# Side-chain replacements in a minibinder for a bacterial response regulatory protein

The target is a bacterial response regulatory domain-containing protein.

Target sequence: MPKKILTIDDDPYIVKYITEVLSDNGYATCSASSVEEALSVLEAERPDLVTLDMEMPDEWGPRFYRKMSMNPAFKDTPVIVISGLQGIHLAIRNAVATLQKPFDPEELLSIVNRVLESKDAARKAMDGE

Starting minibinder sequence: SNEPVEVSKDFVIEFAKVLKKAQKLAKKSKHKDKPEYEKQLKKHSKIFKNILDDAEVKESGNIIVANDTFLFLQLMLNSIKDIIKDLQQ

Modelled complex:
Amino acid sequence: MPKKILTIDDDPYIVKYITEVLSDNGYATCSASSVEEALSVLEAERPDLVTLDMEMPDEWGPRFYRKMSMNPAFKDTPVIVISGLQGIHLAIRNAVATLQKPFDPEELLSIVNRVLESKDAARKAMDGE
Amino acid sequence: SNEPVEVSKDFVIEFAKVLKKAQKLAKKSKHKDKPEYEKQLKKHSKIFKNILDDAEVKESGNIIVANDTFLFLQLMLNSIKDIIKDLQQ
Repeated sequence: MPKKILTIDDDPYIVKYITEVLSDNGYATCSASSVEEALSVLEAERPDLVTLDMEMPDEWGPRFYRKMSMNPAFKDTPVIVISGLQGIHLAIRNAVATLQKPFDPEELLSIVNRVLESKDAARKAMDGE
Repeated sequence: SNEPVEVSKDFVIEFAKVLKKAQKLAKKSKHKDKPEYEKQLKKHSKIFKNILDDAEVKESGNIIVANDTFLFLQLMLNSIKDIIKDLQQ
């Protein structure tokens, strides 16, 4: 089954851009445009990876990231932080990667592939392989 | 590591002043990136308001926020200052 990626961003143009790039490259996609929707979609879709925009107007990214990390169902789901702010990795402890806006499709695909490969390698190591 | 921190009212006032200055400069600007700057400043303004609305306010006027929220505010302030610098070119 294809890996499923949730994109969380309030900008419909960014959502369309990310989801089209990912779906064109063999990923299943889902999206949320608000924190409230994101929590519902996380539960319903159980994605393998999340891309999280840090500058959402209904709740700032560090607070939402904490809510995900506290949920036992999603605490191990890797999160790629997307931001236009320089130094955002300093504000988000344990983010597996950051992606600076603006980005092109190759940058997005490279980071997604790397994160998913690292997750698969870590899982195999825990299983004793 | 994410323990609450007390943020001075002077920082809050400075953030508000810098944001207002940036918004005024962007509104009057003929800079090629004006639409993007106005979009960014609108988002920063909304987020700043929501953080203030969520924060505990002390008698001094200082606010209590999570450490990662204070770091985020500092990054946003740096972003706003960079916009001002670019608009004043």

Nothing here comes from experiment: the structures and the effects on binding are all computational predictions.

## Asn50→Leu

Asn50, in the binder's helix 2, hydrogen-bonds to the backbone of target Pro57 and rests against target Trp60. What happens when leucine, similar in size but nonpolar, takes its place?

Result: The replacement is predicted to improve binding, and this variant becomes the working design. Leu50 gives up the hydrogen bond and lies against target Asp58 and Trp60. Nearby, binder His44 gains a hydrogen bond to target Glu55, and binder Ile47 reaches Trp60. More nonpolar cover for the tryptophan ring probably outweighs the lost bond.

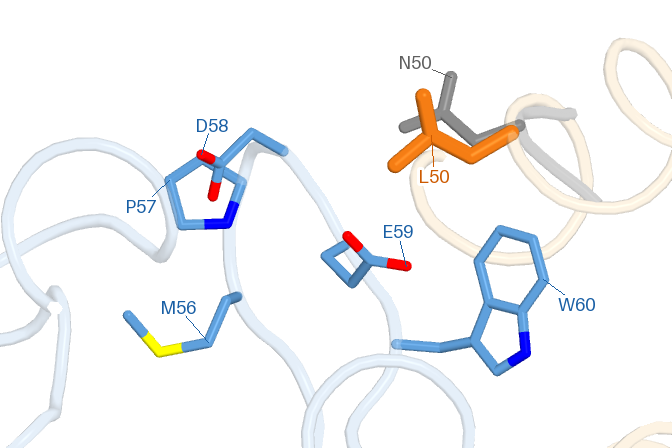
Asn50→Leu beside target Met56 through Trp60, with the old side chain in gray, the new one in orange and target residues in blue. Only one of the repeated predictions is pictured each time, with dashes for its possible hydrogen bonds; the text goes by what most predictions agree on, which may be fewer bonds.

## Lys39→Met

Binder Lys39, in helix 2, forms a salt bridge with target Asp11. Can methionine, also long and flexible but uncharged, do the same job?

Result: The calculation strongly disfavors it, so Lys39 stays. The variant has no reliably modelled position on the target. Methionine cannot pair with a carboxylate, which suggests that the charge helps to orient the binder.

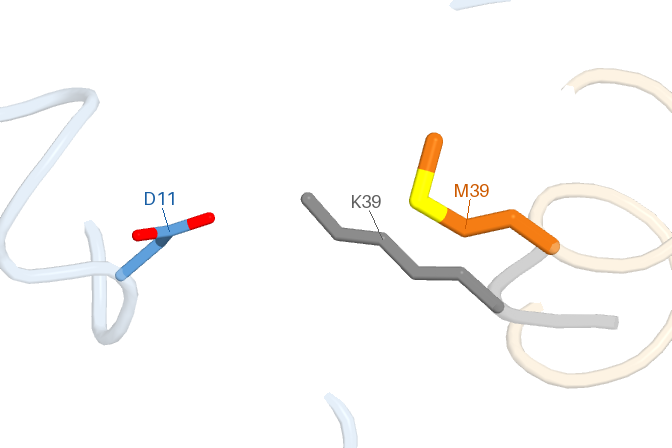
Lys39→Met, shown with target Asp11.

## Leu71→Ile

In the binder's helix 3, Leu71 touches target Ala91. Does it matter if the branch in the side chain moves closer to the backbone, as in isoleucine?

Result: Isoleucine is favored by the calculation and joins Leu50 in the working design. Ile71 keeps the contact with Ala91 and adds target Leu90, so its shape seems to suit this nonpolar patch better.

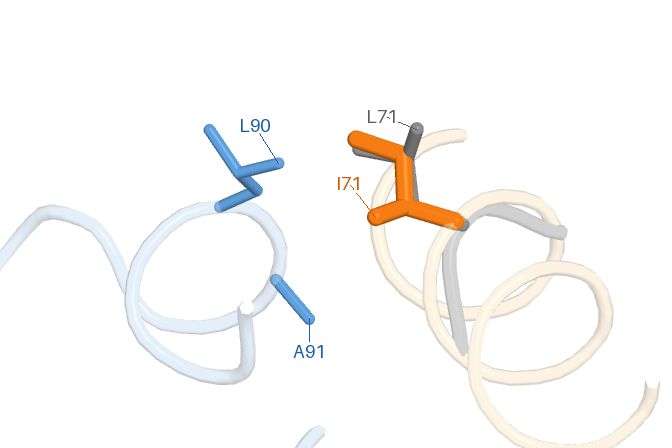
Leu71→Ile next to target Leu90 and Ala91.

## Asp54→Glu

Binder Asp54, in helix 2, lies against target Trp60 and forms a salt bridge with target Arg63. What does lengthening it to glutamate do?

Result: The change is predicted to be harmless but brings no clear gain, and Asp54 is kept. Glu54 makes the same contacts, so the site appears to accept an acid of either length.

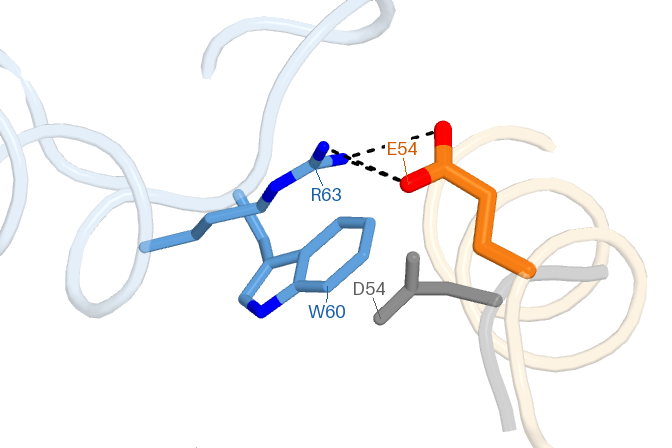
Asp54→Glu with target Trp60 and Arg63.

## His44→Lys

In the working design, His44 of helix 2 hydrogen-bonds to target Glu55. How does lysine compare?

Result: Lysine is predicted to be helpful and is carried forward with Leu50 and Ile71. Lys44 lies along Glu55 and forms a salt bridge with it. Histidine is mostly neutral at physiological pH, so a full positive charge is the likely advantage.

Other contacts shift too. Binder Met76 regains its contact with target Leu85, while binder Lys43 loses a salt bridge to target Asp53, and binder Ile47 and Phe72 let go of target Trp60 and Glu55, respectively.

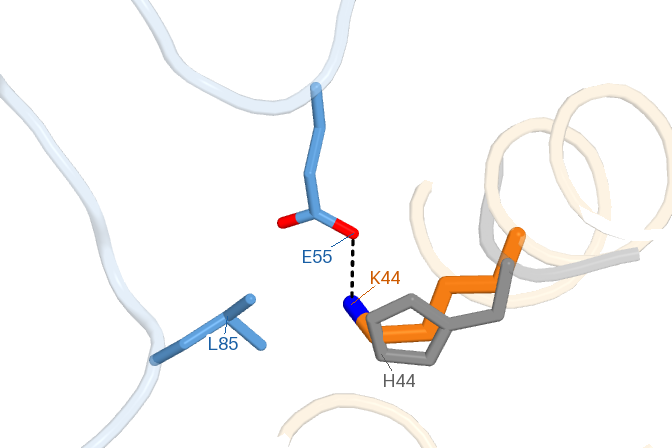
His44→Lys with target Glu55 and Leu85.

## Ile63→Pro

Ile63 sits in a strand of the binder and has no consistent contact with the target. What follows from putting in proline, which restricts the backbone?

Result: Predicted binding is essentially unchanged, and Ile63 remains. Pro63 has no lasting target contact either, and the modelled fold apparently accommodates it.

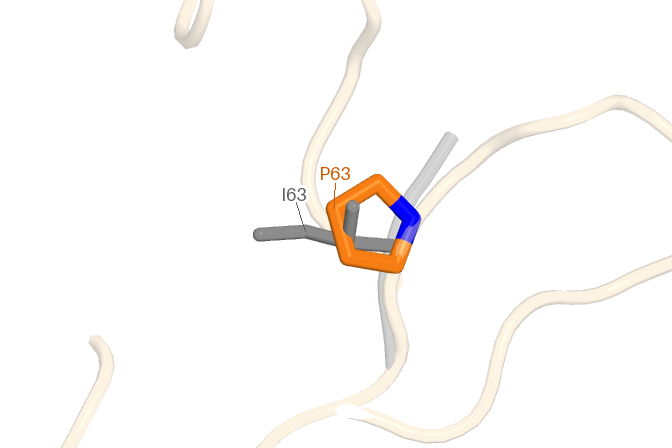
Ile63→Pro, with no target residue near enough to show.

## Ile71→Val

Binder Ile71 rests on target Leu90 and Ala91. Valine branches at the same point but is one carbon smaller. Is that difference felt?

Result: The calculation has no real preference, so the working design keeps Ile71. Val71 still reaches Leu90 and Ala91. Taken with the earlier leucine comparison, this suggests that branching near the backbone matters more here than bulk.

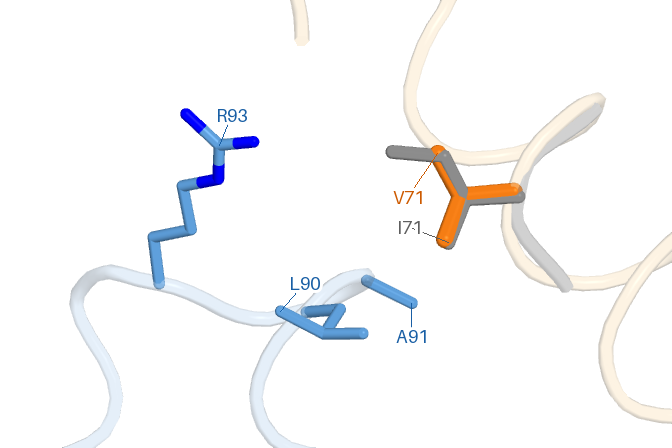
Ile71→Val near target Leu90, Ala91 and Arg93.

## Asp54→Met

Binder Asp54 touches target Trp60 as well as pairing with target Arg63. How does nonpolar methionine fare between these neighbors?

Result: It is predicted to impair binding severely and is not adopted. No dependable arrangement of the complex emerges. Since glutamate is tolerated here, the negative charge facing Arg63 is probably what this position needs.

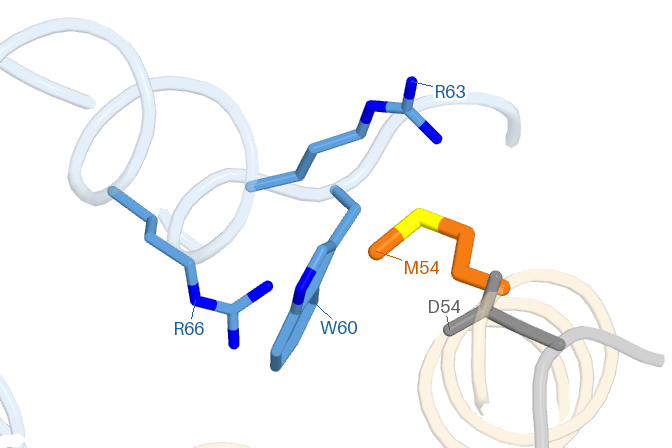
Asp54→Met with target Trp60, Arg63 and Arg66.

## Lys43→Thr

From helix 2, binder Lys43 forms a salt bridge with target Asp10, lies against target Glu55 and hydrogen-bonds to that residue's backbone. Can a short, polar threonine stand in?

Result: Threonine is strongly disfavored by the calculation, and Lys43 stays. The binder's placement becomes uncertain. Threonine has neither the charge nor the reach of lysine, which likely leaves this acidic patch without an important partner.

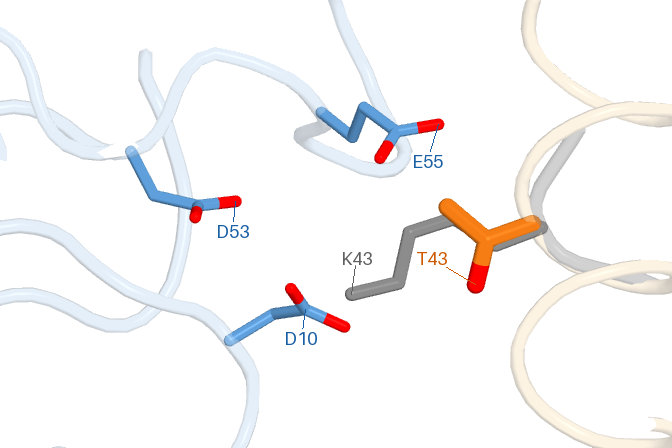
Lys43→Thr, with the variant superimposed on the working design's pose, near target Asp10, Asp53 and Glu55.

## Leu75→Tyr

Binder Leu75, in helix 3, nestles against target Leu85, Gly87 and Ile88. What does a larger, aromatic tyrosine do here?

Result: The replacement is predicted to be very harmful, so Leu75 is retained. Tyr75 keeps those neighbors and adds target Gln86, but binder Ile71 loses target Leu90 and binder Met76 loses target Leu85. The ring may be too bulky to let the rest of the helix settle.

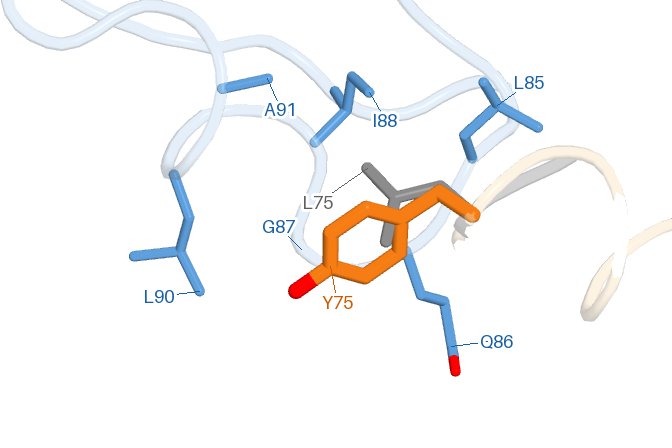
Leu75→Tyr beside target Leu85 through Ile88, Leu90 and Ala91.

## Thr69→Tyr

Thr69, in the binder's helix 3, touches target Trp60 and hydrogen-bonds to it. Tyrosine also carries a hydroxyl, much farther from the backbone. How does the exchange turn out?

Result: Predicted binding is greatly impaired, and Thr69 stays. Tyr69 spreads over target Trp60, Pro62, Arg63 and Arg66, hydrogen-bonding to Arg66 instead of Trp60. Binder Asp68 no longer sits snugly against Pro62 and Arg66. The wider reach apparently cannot make up for the lost bond to Trp60 and the disturbed neighbor.

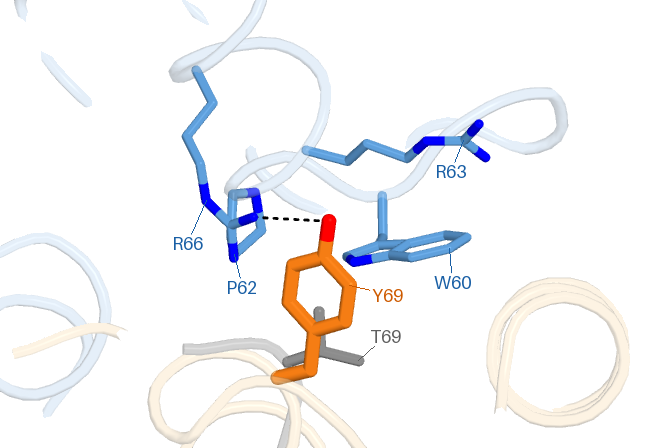
Thr69→Tyr among target Trp60, Pro62, Arg63 and Arg66.

## Leu50→Phe

Binder Leu50 lies against target Asp58 and Trp60. How does phenylalanine, an aromatic ring beside the tryptophan, compare?

Result: The calculation disfavors it, leaving Leu50 in place. Phe50 keeps leucine's partners and also touches target Glu59, so the contacts alone do not explain the decline. The rigid ring may simply fit this partly acidic loop less well.

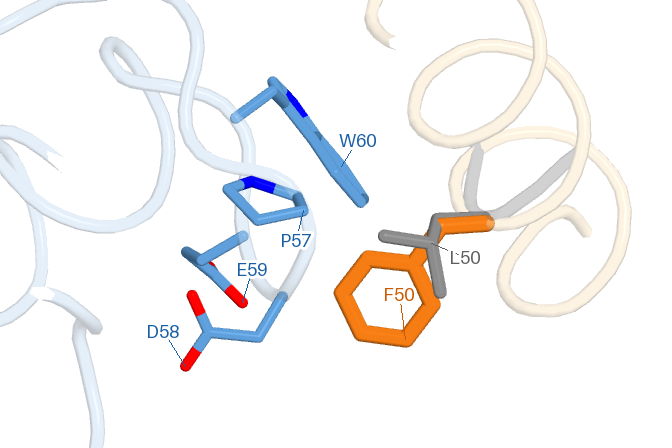
Leu50→Phe alongside target Pro57, Asp58, Glu59 and Trp60.

## Asp53→Lys

The binder's own Asp53, in helix 2, makes no persistent contact with the target. Does reversing its charge with lysine have an effect?

Result: The reversal is predicted to be harmless, with no clear benefit, and is not carried forward. Lys53 finds no regular partner either. Charge seems to matter little here, in contrast to neighboring binder position 54, where it forms a salt bridge.

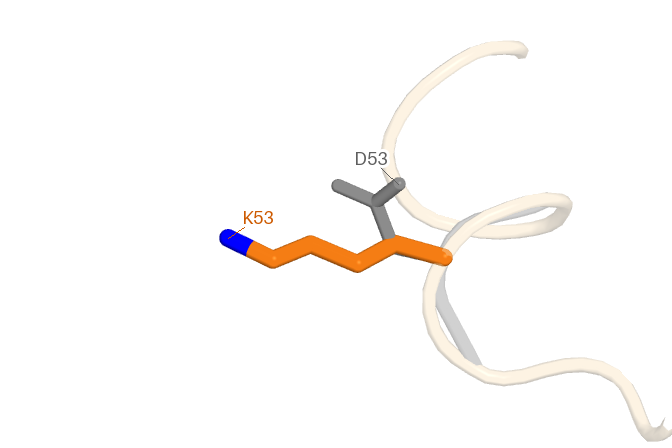
Asp53→Lys on the binder, with no target residue close enough to appear.

## Leu75→Met

Binder Leu75 meets target Leu85, Gly87 and Ile88 with a branched side chain. What if it becomes methionine, nonpolar but unbranched?

Result: Methionine is predicted to impair binding, though less than tyrosine, and Leu75 remains. Met75 touches the same residues, so no lost partner accounts for this. A more flexible chain may fill the site less snugly or cost more to hold still.

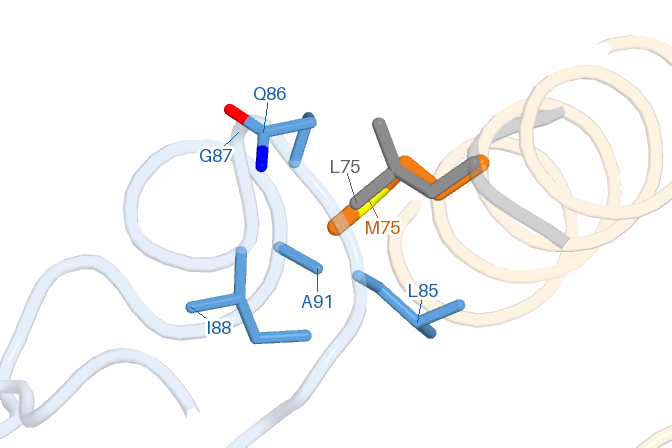
Leu75→Met with target Leu85 through Ile88 and Ala91.

## Met76→Tyr

Binder Met76, in helix 3, leans on target Leu85. What changes with tyrosine, which offers both a ring and a hydroxyl?

Result: This variant is disfavored by the calculation, so Met76 is kept. Tyr76 still meets Leu85, and it touches and hydrogen-bonds to target Glu55. However, close packing is lost between binder Lys44 and target Glu55, binder Phe72 and target Met54, and binder Leu75 and target Leu85. Those losses probably outweigh the new bond.

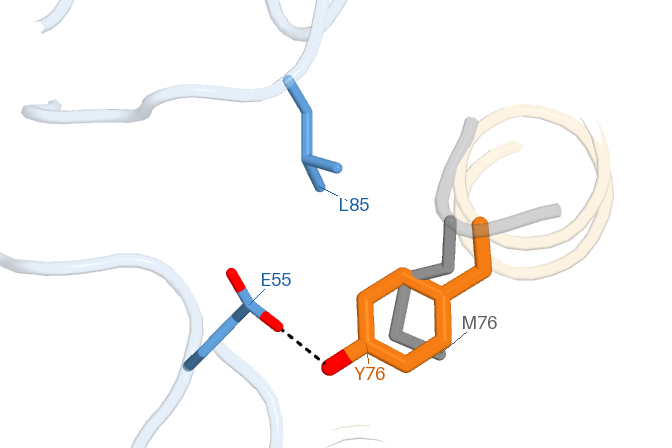
Met76→Tyr near target Glu55 and Leu85.

## Leu75→Asn

Asparagine resembles leucine in size and outline but ends in a polar amide. Can it replace binder Leu75 against target Leu85, Gly87 and Ile88?

Result: Asparagine is predicted to be highly harmful, and leucine again stays. The variant cannot be placed on the target with confidence. Burying an amide against nonpolar side chains is likely costly, so this site appears to need both leucine's shape and its hydrophobicity.

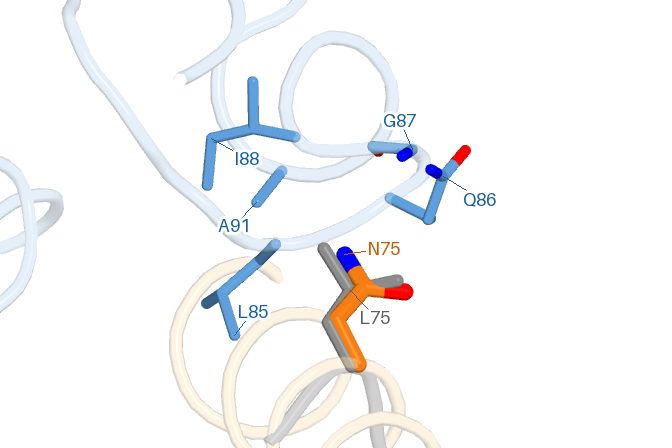
Leu75→Asn, with the variant overlaid on the working design's pose, beside target Leu85 through Ile88 and Ala91.

## Lys46→Arg

Binder Lys46, in helix 2, only grazes target Pro57 in the working design. Does arginine, with the same charge and a broader tip, behave differently?

Result: The replacement is predicted to be neutral, and Lys46 is retained. Arg46 rests on Pro57 and hydrogen-bonds to its backbone. The new bond may do little more than replace one with water.

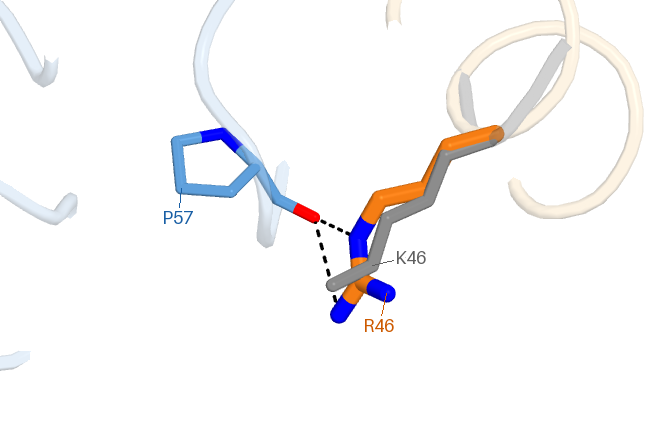
Lys46→Arg next to target Pro57.

## Lys44→Arg

Binder Lys44 lies along target Glu55 and pairs with its charge. What does arginine do at this position?

Result: The calculation rates the two about equally, so Lys44 stays. Arg44 preserves the salt bridge without lying as closely along Glu55, which supports the idea that positive charge is the main requirement.

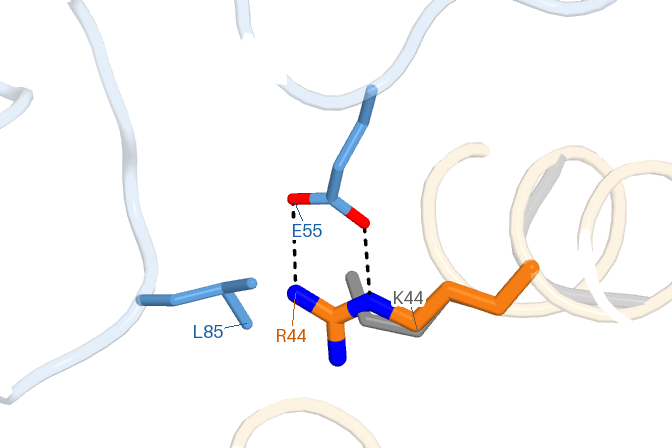
Lys44→Arg with target Glu55 and Leu85.

## Phe72→Leu

Binder Phe72, in helix 3, sits among target Met54, Trp60, Pro62, Leu85 and Ile88. How does leucine, smaller but still hydrophobic, fare there?

Result: Leucine is predicted to impair binding greatly, and Phe72 remains. Leu72 reaches only Trp60 and Pro62, and binder Asp68 loses its close packing against target Arg66. The ring seems necessary to span this hydrophobic pocket.

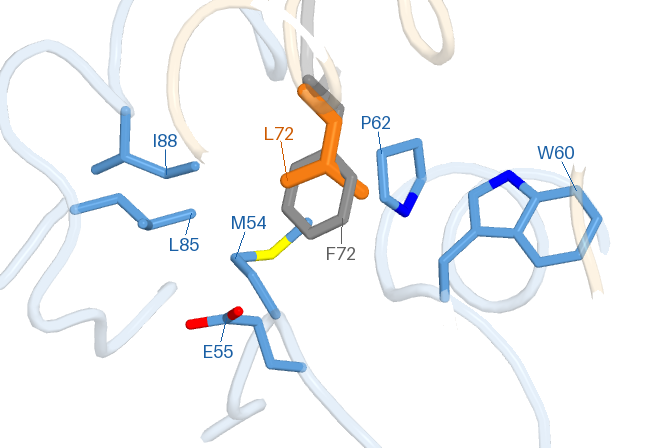
Phe72→Leu amid target Met54, Glu55, Trp60, Pro62, Leu85 and Ile88.

## His44→Lys/Asn50→Leu/Leu71→Ile

The best design of the series carries His44→Lys/Asn50→Leu/Leu71→Ile. The calculation strongly favors it over the starting design, and its interface is modelled with confidence.

Final minibinder sequence: SNEPVEVSKDFVIEFAKVLKKAQKLAKKSKHKDKPEYEKQLKKKSKIFKLILDDAEVKESGNIIVANDTFIFLQLMLNSIKDIIKDLQQ

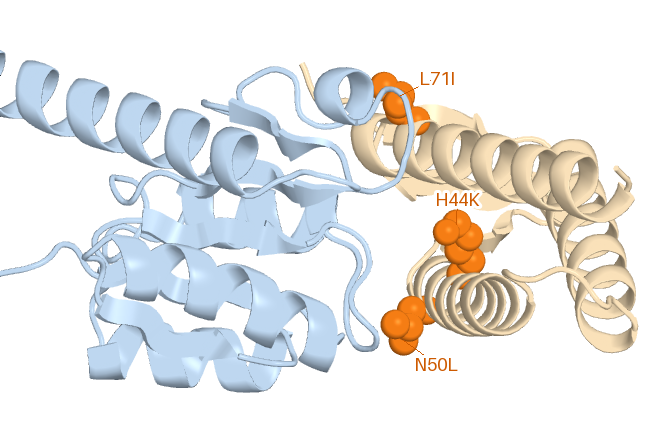
The whole final complex, with the target in pale blue, the binder in pale orange and the side chains that differ from the start as orange spheres.

## What this target wants from a binder

The predictions favor a closely fitted hydrophobic center. On binder helix 3, that means aromatic Phe72 spanning the pocket from target Trp60 to Leu85 and Ile88, with Leu75 and Met76 against target Leu85. Binder position 71 suits isoleucine or valine facing target Leu90 and Ala91. Target Trp60 is further enclosed by binder Leu50 and Ile51 and by the small, hydrogen-bonding Thr69.

Around this center, the predictions favor matched charges: binder Lys43 facing target Asp10, lysine or arginine at binder position 44 facing target Glu55, and aspartate or glutamate at binder position 54 facing target Arg63. Binder Lys39 is also worth keeping, although its salt bridge to target Asp11 is not among the final model's contacts. Binder Asp68 pairs with target Arg66 and binder Ile47 rests on target Glu55, but neither is varied here.

The calculations argue against removing those charges, shrinking Phe72, or making binder position 75 polar or more flexible. They also disfavor the aromatic rings tried at binder positions 50, 69, 75 and 76. Each ring touches more of the target yet is predicted to impair binding, and most disturb contacts that neighboring side chains already make.